# Reading the Surface of a DUF1905 Domain, One Swap at a Time

The target is a DUF1905 domain-containing protein from Bacteroidota: MYEFSAKVWQHTTPGGWYFVTLPQDMSKEIKLYFGKQEEGWGRMKVTALIDNYKWSSAIWFDSKSETYVLPVKAEVRKKFNIDANSEINIKLWV

The starting binder is a 90-residue minibinder: MSEEELKKKIHDLRHETQLAFIAIIMGFWEQGRDEEADKMEEVMDLVKEVVEKMNLEEKVKALEILLKILVEFRKALEAHHHHHHHHHHQ

Folding the sequences together gives this model.
Amino acid sequence: MYEFSAKVWQHTTPGGWYFVTLPQDMSKEIKLYFGKQEEGWGRMKVTALIDNYKWSSAIWFDSKSETYVLPVKAEVRKKFNIDANSEINIKLWV
Amino acid sequence: MSEEELKKKIHDLRHETQLAFIAIIMGFWEQGRDEEADKMEEVMDLVKEVVEKMNLEEKVKALEILLKILVEFRKALEAHHHHHHHHHHQ
């Protein structure tokens, strides 16, 4: 189980999605221990939790920054009033 | 362009393309279109396999074209969903 706080950012393209970036040291550890589970484009299935709301998702690896990104569902954003630049605390299971 | 500059550009384009794919997948999931989201994940994997076999200059061209297509596709999907969403609120 991993726990981190991150700032939400929106991809700048039209219709861009909302993401958080996992801390680099945490991302490297996840890559080291669970990297065999990655599918194409560095995709890895995860369970995410904010407060008491849990959902199934994926993280995706960016080899340049050596970090994973987690997309934040619209349902989650509505429930917790999350927008770009919101700071959120996330618990994550690989 | 130098080999180093091409590699940096490819890394940036690959990341941008990845984010664009994810937006499409998430859009389908939120509409309950799980089969279409799964198909898009398969397309994403196939694109990776095809692009990995290209030389550096070919990779740049392919990813630039793909990114434009994905952004336009996402825009079209969002516009269609927004129109349908208004109808469902009635």

Every structure and every outcome below is computed; no laboratory measurement of binding stands behind any of them.

## Helix 1 near target Ala74 and Trp41

The first variant combines E30Q + E41T + V71L, and it is expected to reduce affinity by a large margin. In the starting design, Glu30 on helix 1 rests against the target's Trp17 and Ala74 and hydrogen-bonds to the backbone of Ala74. Glu41 on helix 2 only grazes the target's Arg43, while Val71 on helix 3 sits against Thr13 and Pro14. The model cannot place the new side chains reliably. Two negative charges disappear, one of them near a target arginine, which may contribute, but three swaps made together cannot be told apart. The starting design remains the parent sequence.

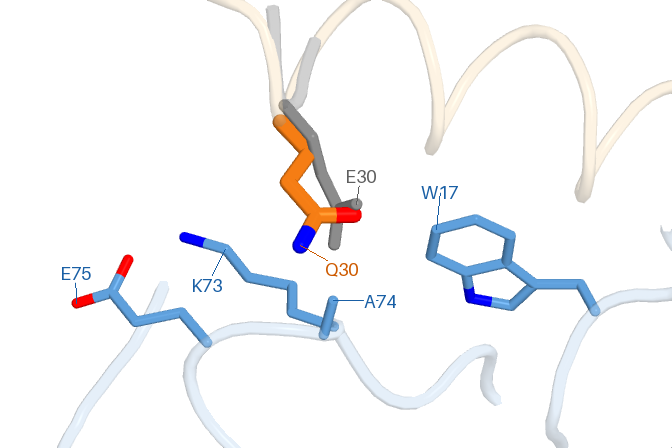
Close-up of E30Q, laid onto the earlier design's pose, with the old side chain in gray, the new one in orange and target residues Trp17, Lys73, Ala74 and Glu75 in blue. Only one of the repeated predictions is pictured each time, with dashes for its possible hydrogen bonds; some don't hold up in repeat predictions, and the text doesn't count them.

The next variant pairs A23H + E30P. Computed binding goes down sharply, and the parent sequence is unchanged. Ala23, on helix 1, lies close to the target's Gly15 and Trp17 without much contact, and Glu30 holds the Ala74 contacts already described. Again there is no dependable placement for the new residues. Proline tends to disrupt helices, so E30P is a plausible contributor, though A23H cannot be excluded.

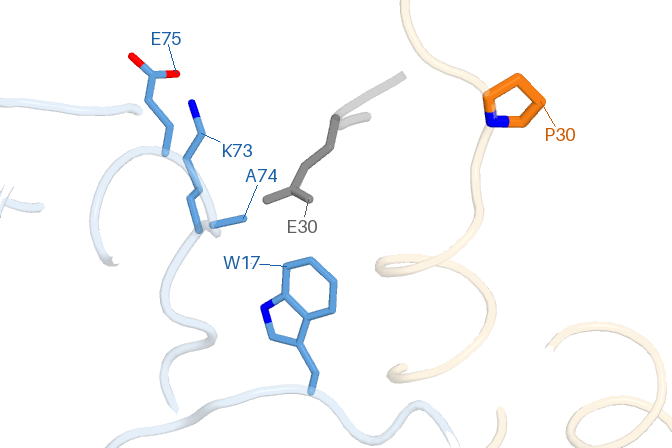
Close-up of E30P, laid onto the earlier design's pose, near target residues Trp17, Lys73, Ala74 and Glu75.

Q18R is a single swap on helix 1, and it is predicted to be strongly deleterious. Gln18 in the parent hydrogen-bonds to the backbones of the target's Trp41 and Phe61 and lies against the side chains of Trp41 and Trp60. With arginine there, the modelled interface is no longer trustworthy. Arginine is longer than glutamine and carries a charge, so it may simply not fit this spot. Gln18 stays.

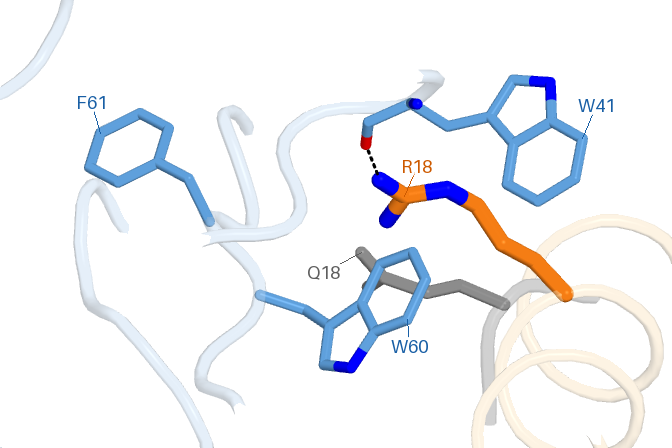
Close-up of Q18R near target residues Trp41, Trp60 and Phe61.

E30R returns to position 30, this time alone. It is expected to hurt badly, and Glu30 is kept. The swap turns a negative side chain into a positive one close to the target's Lys73, and repulsion between like charges is a reasonable inference. The model offers no settled position for the new arginine, so its actual contacts are unknown.

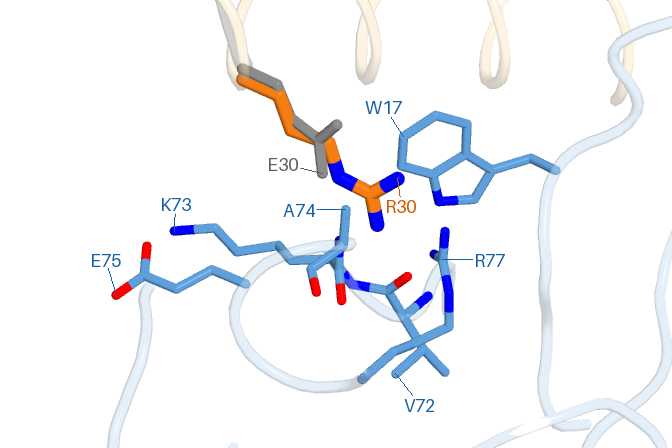
Close-up of E30R, laid onto the earlier design's pose, near target residues Trp17, Val72, Lys73, Ala74, Glu75 and Arg77.

## Target Phe19, Gly40 and Trp17

L19Y + V47A is expected to enhance affinity, and both swaps enter the parent sequence. Leu19, on helix 1, nestles among the target's Trp9, His11 and Phe19. Tyr19 keeps all three contacts, extends to Asp62 and Val69, and adds a hydrogen bond to Asp62. Val47, on helix 2, has only a faint contact with the target's Trp41, and Ala47 has none that lasts. Tyrosine's mix of aromatic ring and polar hydroxyl seems well matched to its surroundings, although the pair was not separated. Elsewhere, the binder's His15 shifts from Asp62 to Lys64, and Ile22 loses its contact with Pro71.

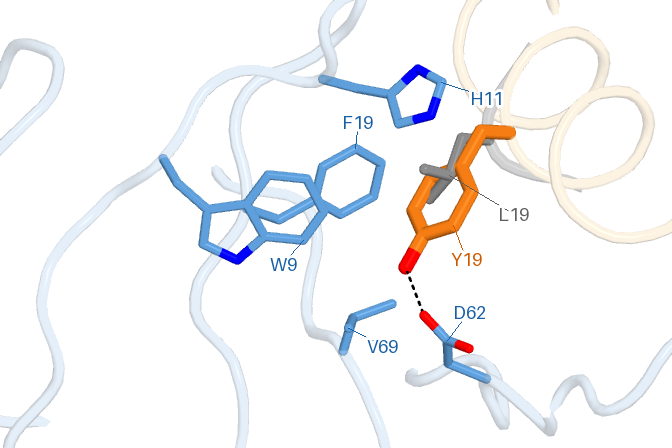
Close-up of L19Y near target residues Trp9, His11, Phe19, Asp62 and Val69.

E30D + K48Y is predicted to be deleterious, so neither swap is carried forward. Asp30 keeps the contacts with the target's Trp17 and Ala74 and hydrogen-bonds to the Ala74 backbone. On helix 2, Lys48 had touched Gly40 and Trp41 and hydrogen-bonded to the Gly40 backbone; Tyr48 retains only Trp41. The lost polar contact at Gly40 may matter, but the two swaps arrive together and the blame cannot be assigned.

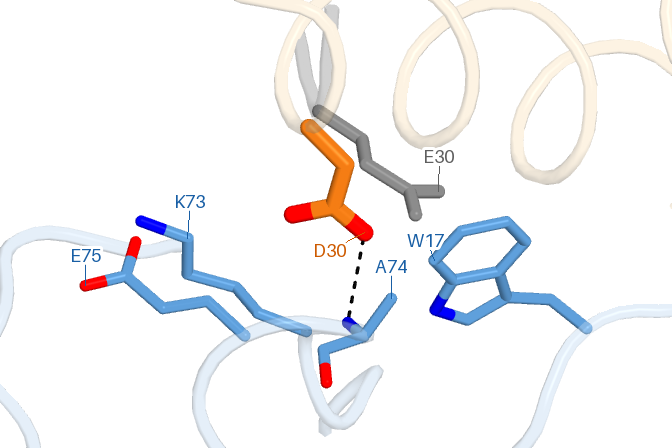
Close-up of E30D near target residues Trp17, Lys73, Ala74 and Glu75.

A23E, made alone on helix 1, is expected to reduce affinity. That is surprising at first glance, because Glu23 gains contacts: it reaches the target's Gly16 and Trp17 and hydrogen-bonds to the Trp17 backbone. At the same time, the binder's Glu16 loses a hydrogen bond to Thr13, Tyr19 moves off Asp62, and Arg74 leaves Gly15. A larger side chain may disturb its neighbors here, but the contacts do not settle the matter. Ala23 remains.

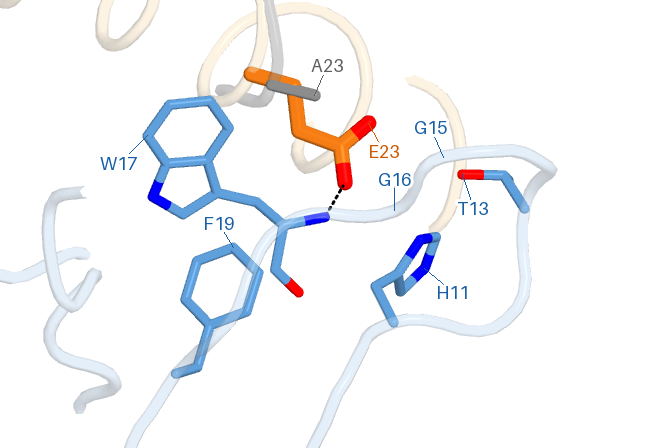
Close-up of A23E near target residues His11, Thr13, Gly15, Gly16, Trp17 and Phe19.

## Target Arg43 and the aromatic surface

M44E, a lone swap on helix 2, is predicted to be beneficial and joins the parent sequence. Met44 lies against the target's Trp41 and Trp60. Glu44 gives up the packing on Trp60 but hydrogen-bonds to it, forms a salt bridge with Arg43, and hydrogen-bonds to the Trp41 backbone. Opposite charges meeting at Arg43 offer a simple explanation. The gain comes despite lost contacts on helix 1, including both hydrogen bonds from the binder's Glu16.

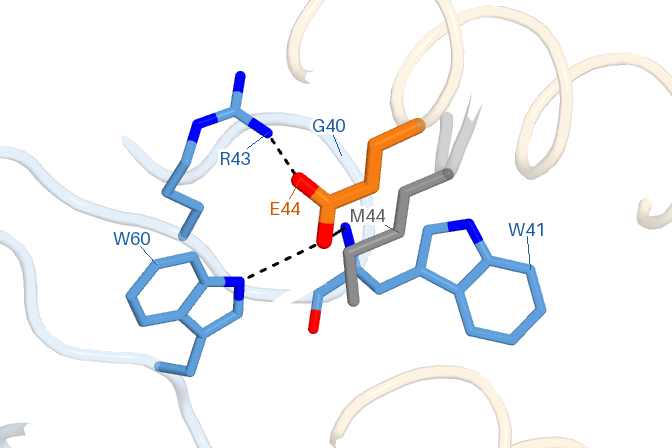
Close-up of M44E near target residues Gly40, Trp41, Arg43 and Trp60.

R14D + I22M sends computed binding down by a wide margin. Both positions are on helix 1: Arg14 lies against the target's Trp41, and Ile22 against Phe19 and Trp60. Neither replacement is placed with any certainty. Aspartate lacks arginine's long, flat end group, which is well suited to resting on an aromatic ring, but I22M may share the responsibility. The parent keeps Arg14 and Ile22.

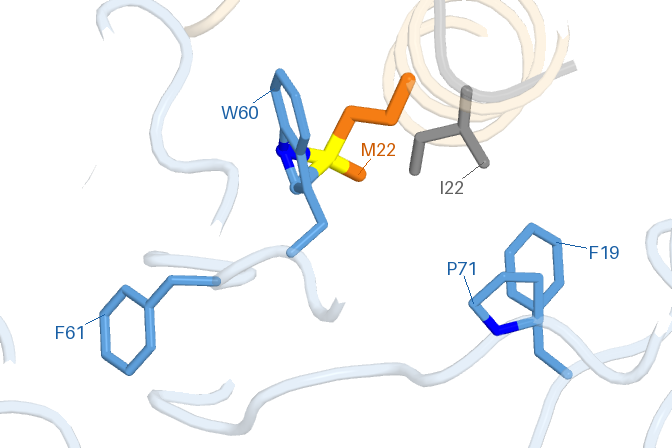
Close-up of I22M near target residues Phe19, Trp60, Phe61 and Pro71.

Y19W + L63E is predicted to be neutral, and the parent sequence stands. Trp19 preserves tyrosine's contacts with the target's Trp9, His11 and Phe19 as well as the hydrogen bond to Asp62, and it also touches Val69. Glu63, on helix 3, stays against Trp41 just as Leu63 did. Another large aromatic with a polar group can evidently be modelled at position 19, which fits the flat result, though opposing effects from the two swaps could also cancel.

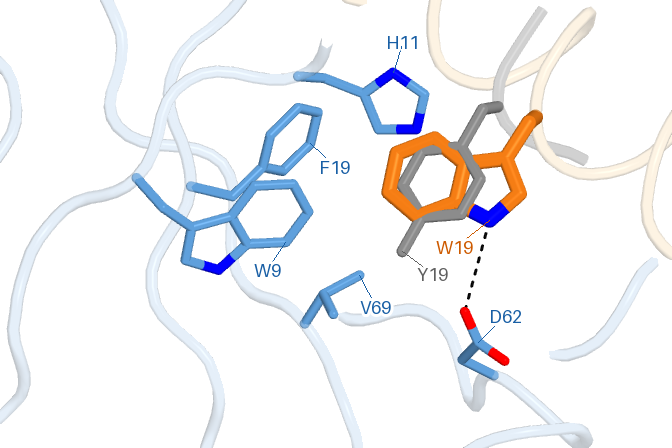
Close-up of Y19W near target residues Trp9, His11, Phe19, Asp62 and Val69.

## Target Trp41, Arg43 and Asp62

R14K + I25L + D45E is expected to hurt severely, and none of it is kept. Arg14 covers the target's Trp41, and Ile25, also on helix 1, touches Trp60. Asp45, on helix 2, forms a salt bridge with Arg43 and hydrogen-bonds to the Gly40 backbone, despite sitting near the like-charged Glu39. All three swaps look conservative, and lysine and glutamate even preserve the charge. Side-chain shape may therefore count as well as charge, but with no reliable pose the contacts cannot say which swap matters.

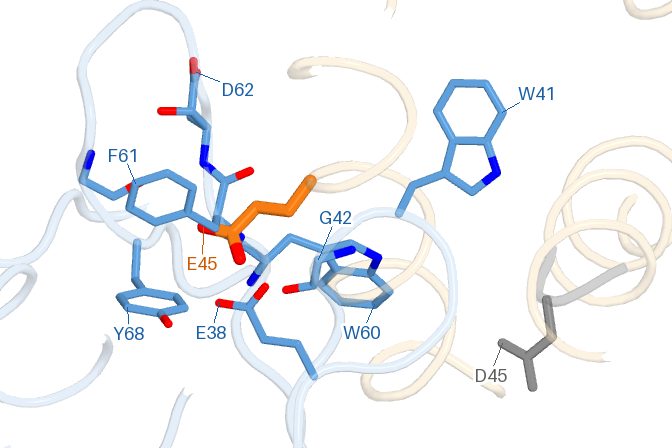
Close-up of D45E, laid onto the earlier design's pose, near target residues Glu38, Trp41, Gly42, Trp60, Phe61, Asp62, Thr67 and Tyr68.

H15R + I25L + E44R is predicted to be deleterious, and the parent sequence does not change. On helix 1, Arg15 gains a salt bridge with the target's Asp62 and still touches Lys64, whereas Leu25 loses its hold on Trp60. On helix 2, Arg44 gives up the salt bridge with the target's Arg43 and now faces it with a like charge. That repulsion is a likely contributor, but the trio does not isolate it.

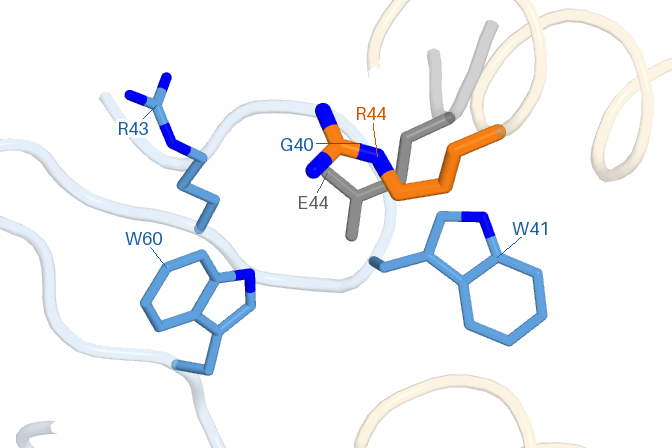
Close-up of E44R near target residues Gly40, Trp41, Arg43 and Trp60.

R14N + E41W + E78N brings a large predicted loss, so the parent carries on unaltered. Asn14 still touches the target's Trp41 and even hydrogen-bonds to it. On helix 2, the binder's Glu41 has salt bridges with Arg43 and Lys45; the tryptophan that replaces it lies against both, and against Ala58, but cannot pair with their charges. Glu78, on helix 3, was barely in contact with Gly15, and Asn78 has no lasting contact. The missing salt bridges are one plausible cause among three swaps.

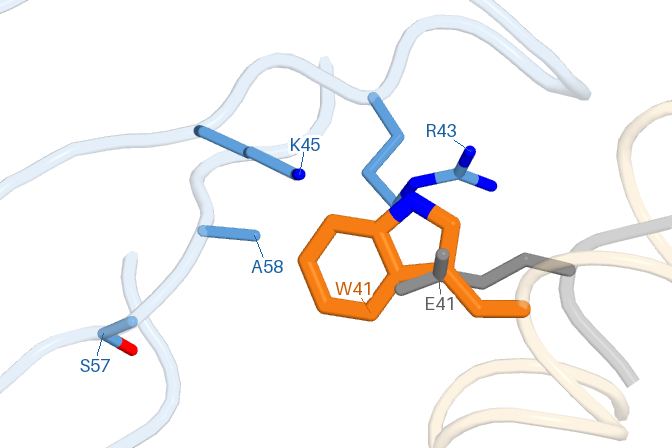
Close-up of E41W near target residues Arg43, Lys45, Ser57 and Ala58.

## Target Lys64, Ala74 and Trp41

H11F + E30D + K48S is expected to help, and all three swaps become part of the parent sequence. On helix 1, Phe11 loses histidine's hydrogen bond to the target's Ser63 but lies against both Ser63 and Lys64. Asp30 keeps the Trp17 and Ala74 contacts and adds Lys73, a residue of opposite charge. On helix 2, Ser48 still touches Gly40 and Trp41 and hydrogen-bonds to the Gly40 backbone. These preserved and added contacts fit the gain, but no single swap can claim it. E30D also appeared beside K48Y in a weaker variant, so its effect alone remains open.

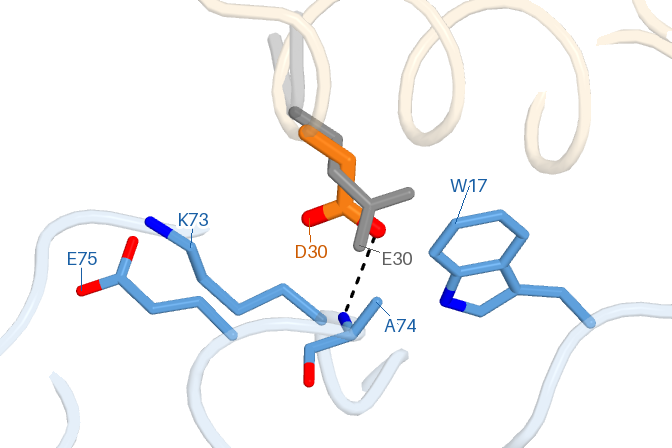
Close-up of E30D near target residues Trp17, Lys73, Ala74 and Glu75.

R14S tests position 14 by itself, and computed binding goes down steeply. Arg14 lies along the target's Trp41, and its own backbone hydrogen-bonds to that residue. Serine is far too short to cover the same aromatic surface, which probably explains much of the loss, although the variant's interface is not modelled reliably. Arg14 is retained.

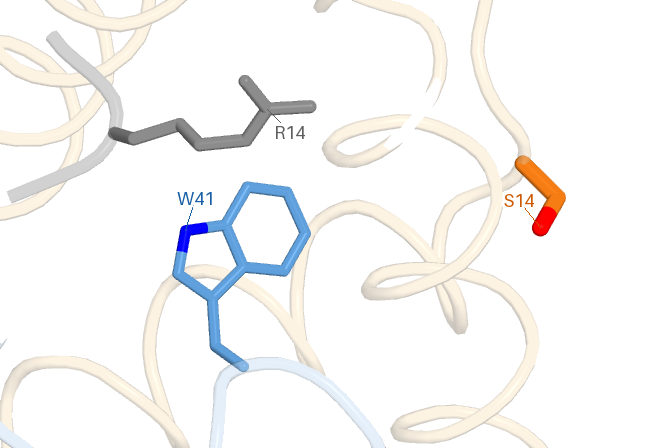
Close-up of R14S, laid onto the earlier design's pose, near target residue Trp41.

H15L + I22K + E44A is expected to reduce affinity greatly, and the parent sequence holds. Leu15 still touches the target's Lys64 but loses the hydrogen bond to Asp62. Lys22 stays by Phe19 and Trp60 but leaves Pro71. Ala44 keeps only a backbone hydrogen bond to Trp41, without the salt bridge to Arg43 or the bond to Trp60. Tyr19 also loses its contacts with Trp9 and Asp62. Losing several polar contacts at once is a sensible explanation, but the share of each swap is unknown.

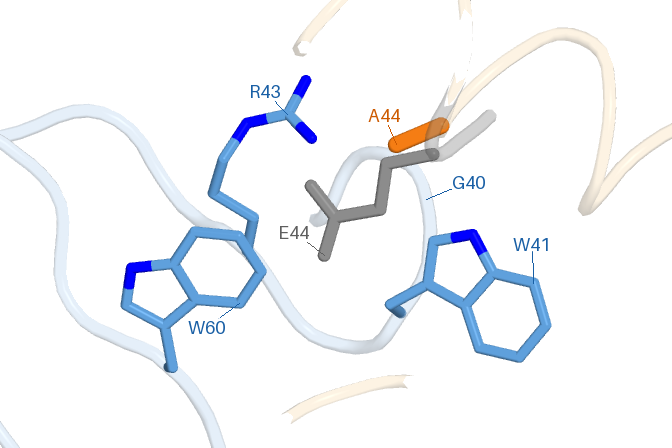
Close-up of E44A near target residues Gly40, Trp41, Arg43 and Trp60.

The best design overall carries H11F + L19Y + E30D + M44E + V47A + S48 in place of Lys48, and its predicted affinity is far better than the starting design's: MSEEELKKKIFDLRHETQYAFIAIIMGFWDQGRDEEADKMEEVEDLASEVVEKMNLEEKVKALEILLKILVEFRKALEAHHHHHHHHHHQ

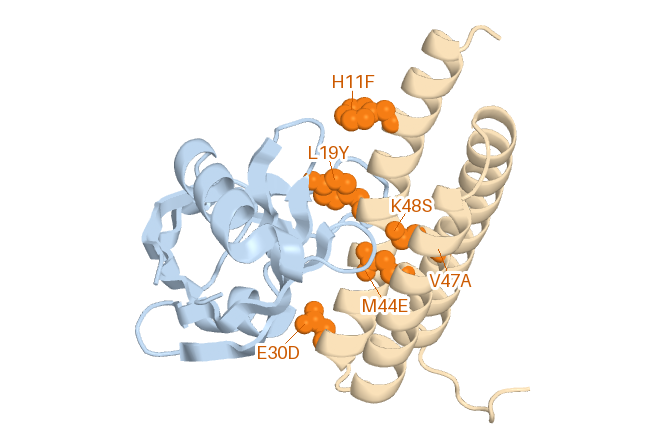
The whole final complex, with the target in pale blue, the binder in pale orange and the side chains that differ from the start shown as orange spheres.

## What this target wants from a binder

The predictions favor a helix 1 that lays aromatic and greasy side chains over the target's aromatic surface while meeting its polar edges. Position 19 suits a large aromatic that can also hydrogen-bond to Asp62: tyrosine arrived with a gain, and tryptophan looked equivalent, each alongside another swap. Ile22 belongs against Phe19, Trp60 and Pro71; methionine and lysine appeared there only in losing combinations. Phe11 is compatible with Ser63 and Lys64, though its own contribution is untested.

Two helix 1 positions look especially demanding. Arg14 should cover Trp41, since serine alone is predicted to be very costly and aspartate, lysine and asparagine all came with losses. Gln18 should keep its hydrogen bonds to the Trp41 and Phe61 backbones, since arginine alone fares very poorly. Ala23 is best left small; glutamate alone hurts even while adding contacts.

At position 30, the predictions favor a negative side chain near Ala74 and Lys73. Arginine alone is strongly disfavored, and proline is a risk in the helix, but the choice between glutamate and aspartate is unresolved.

On helix 2, acids suit the basic patch around Arg43. Glu44 has the clearest support, having helped on its own, while arginine and alanine there came only with losses. Asp45 and Glu41 also pair with Arg43 and are sensible to keep, though their replacements were never tested alone. At position 48, a side chain that can hydrogen-bond to the Gly40 backbone, such as serine, seems a better bet than tyrosine, with the caution that both were tried in company.

Above all, avoid placing positive charge against Arg43 or Lys73, and avoid trading a well-fitted contact for a merely larger side chain.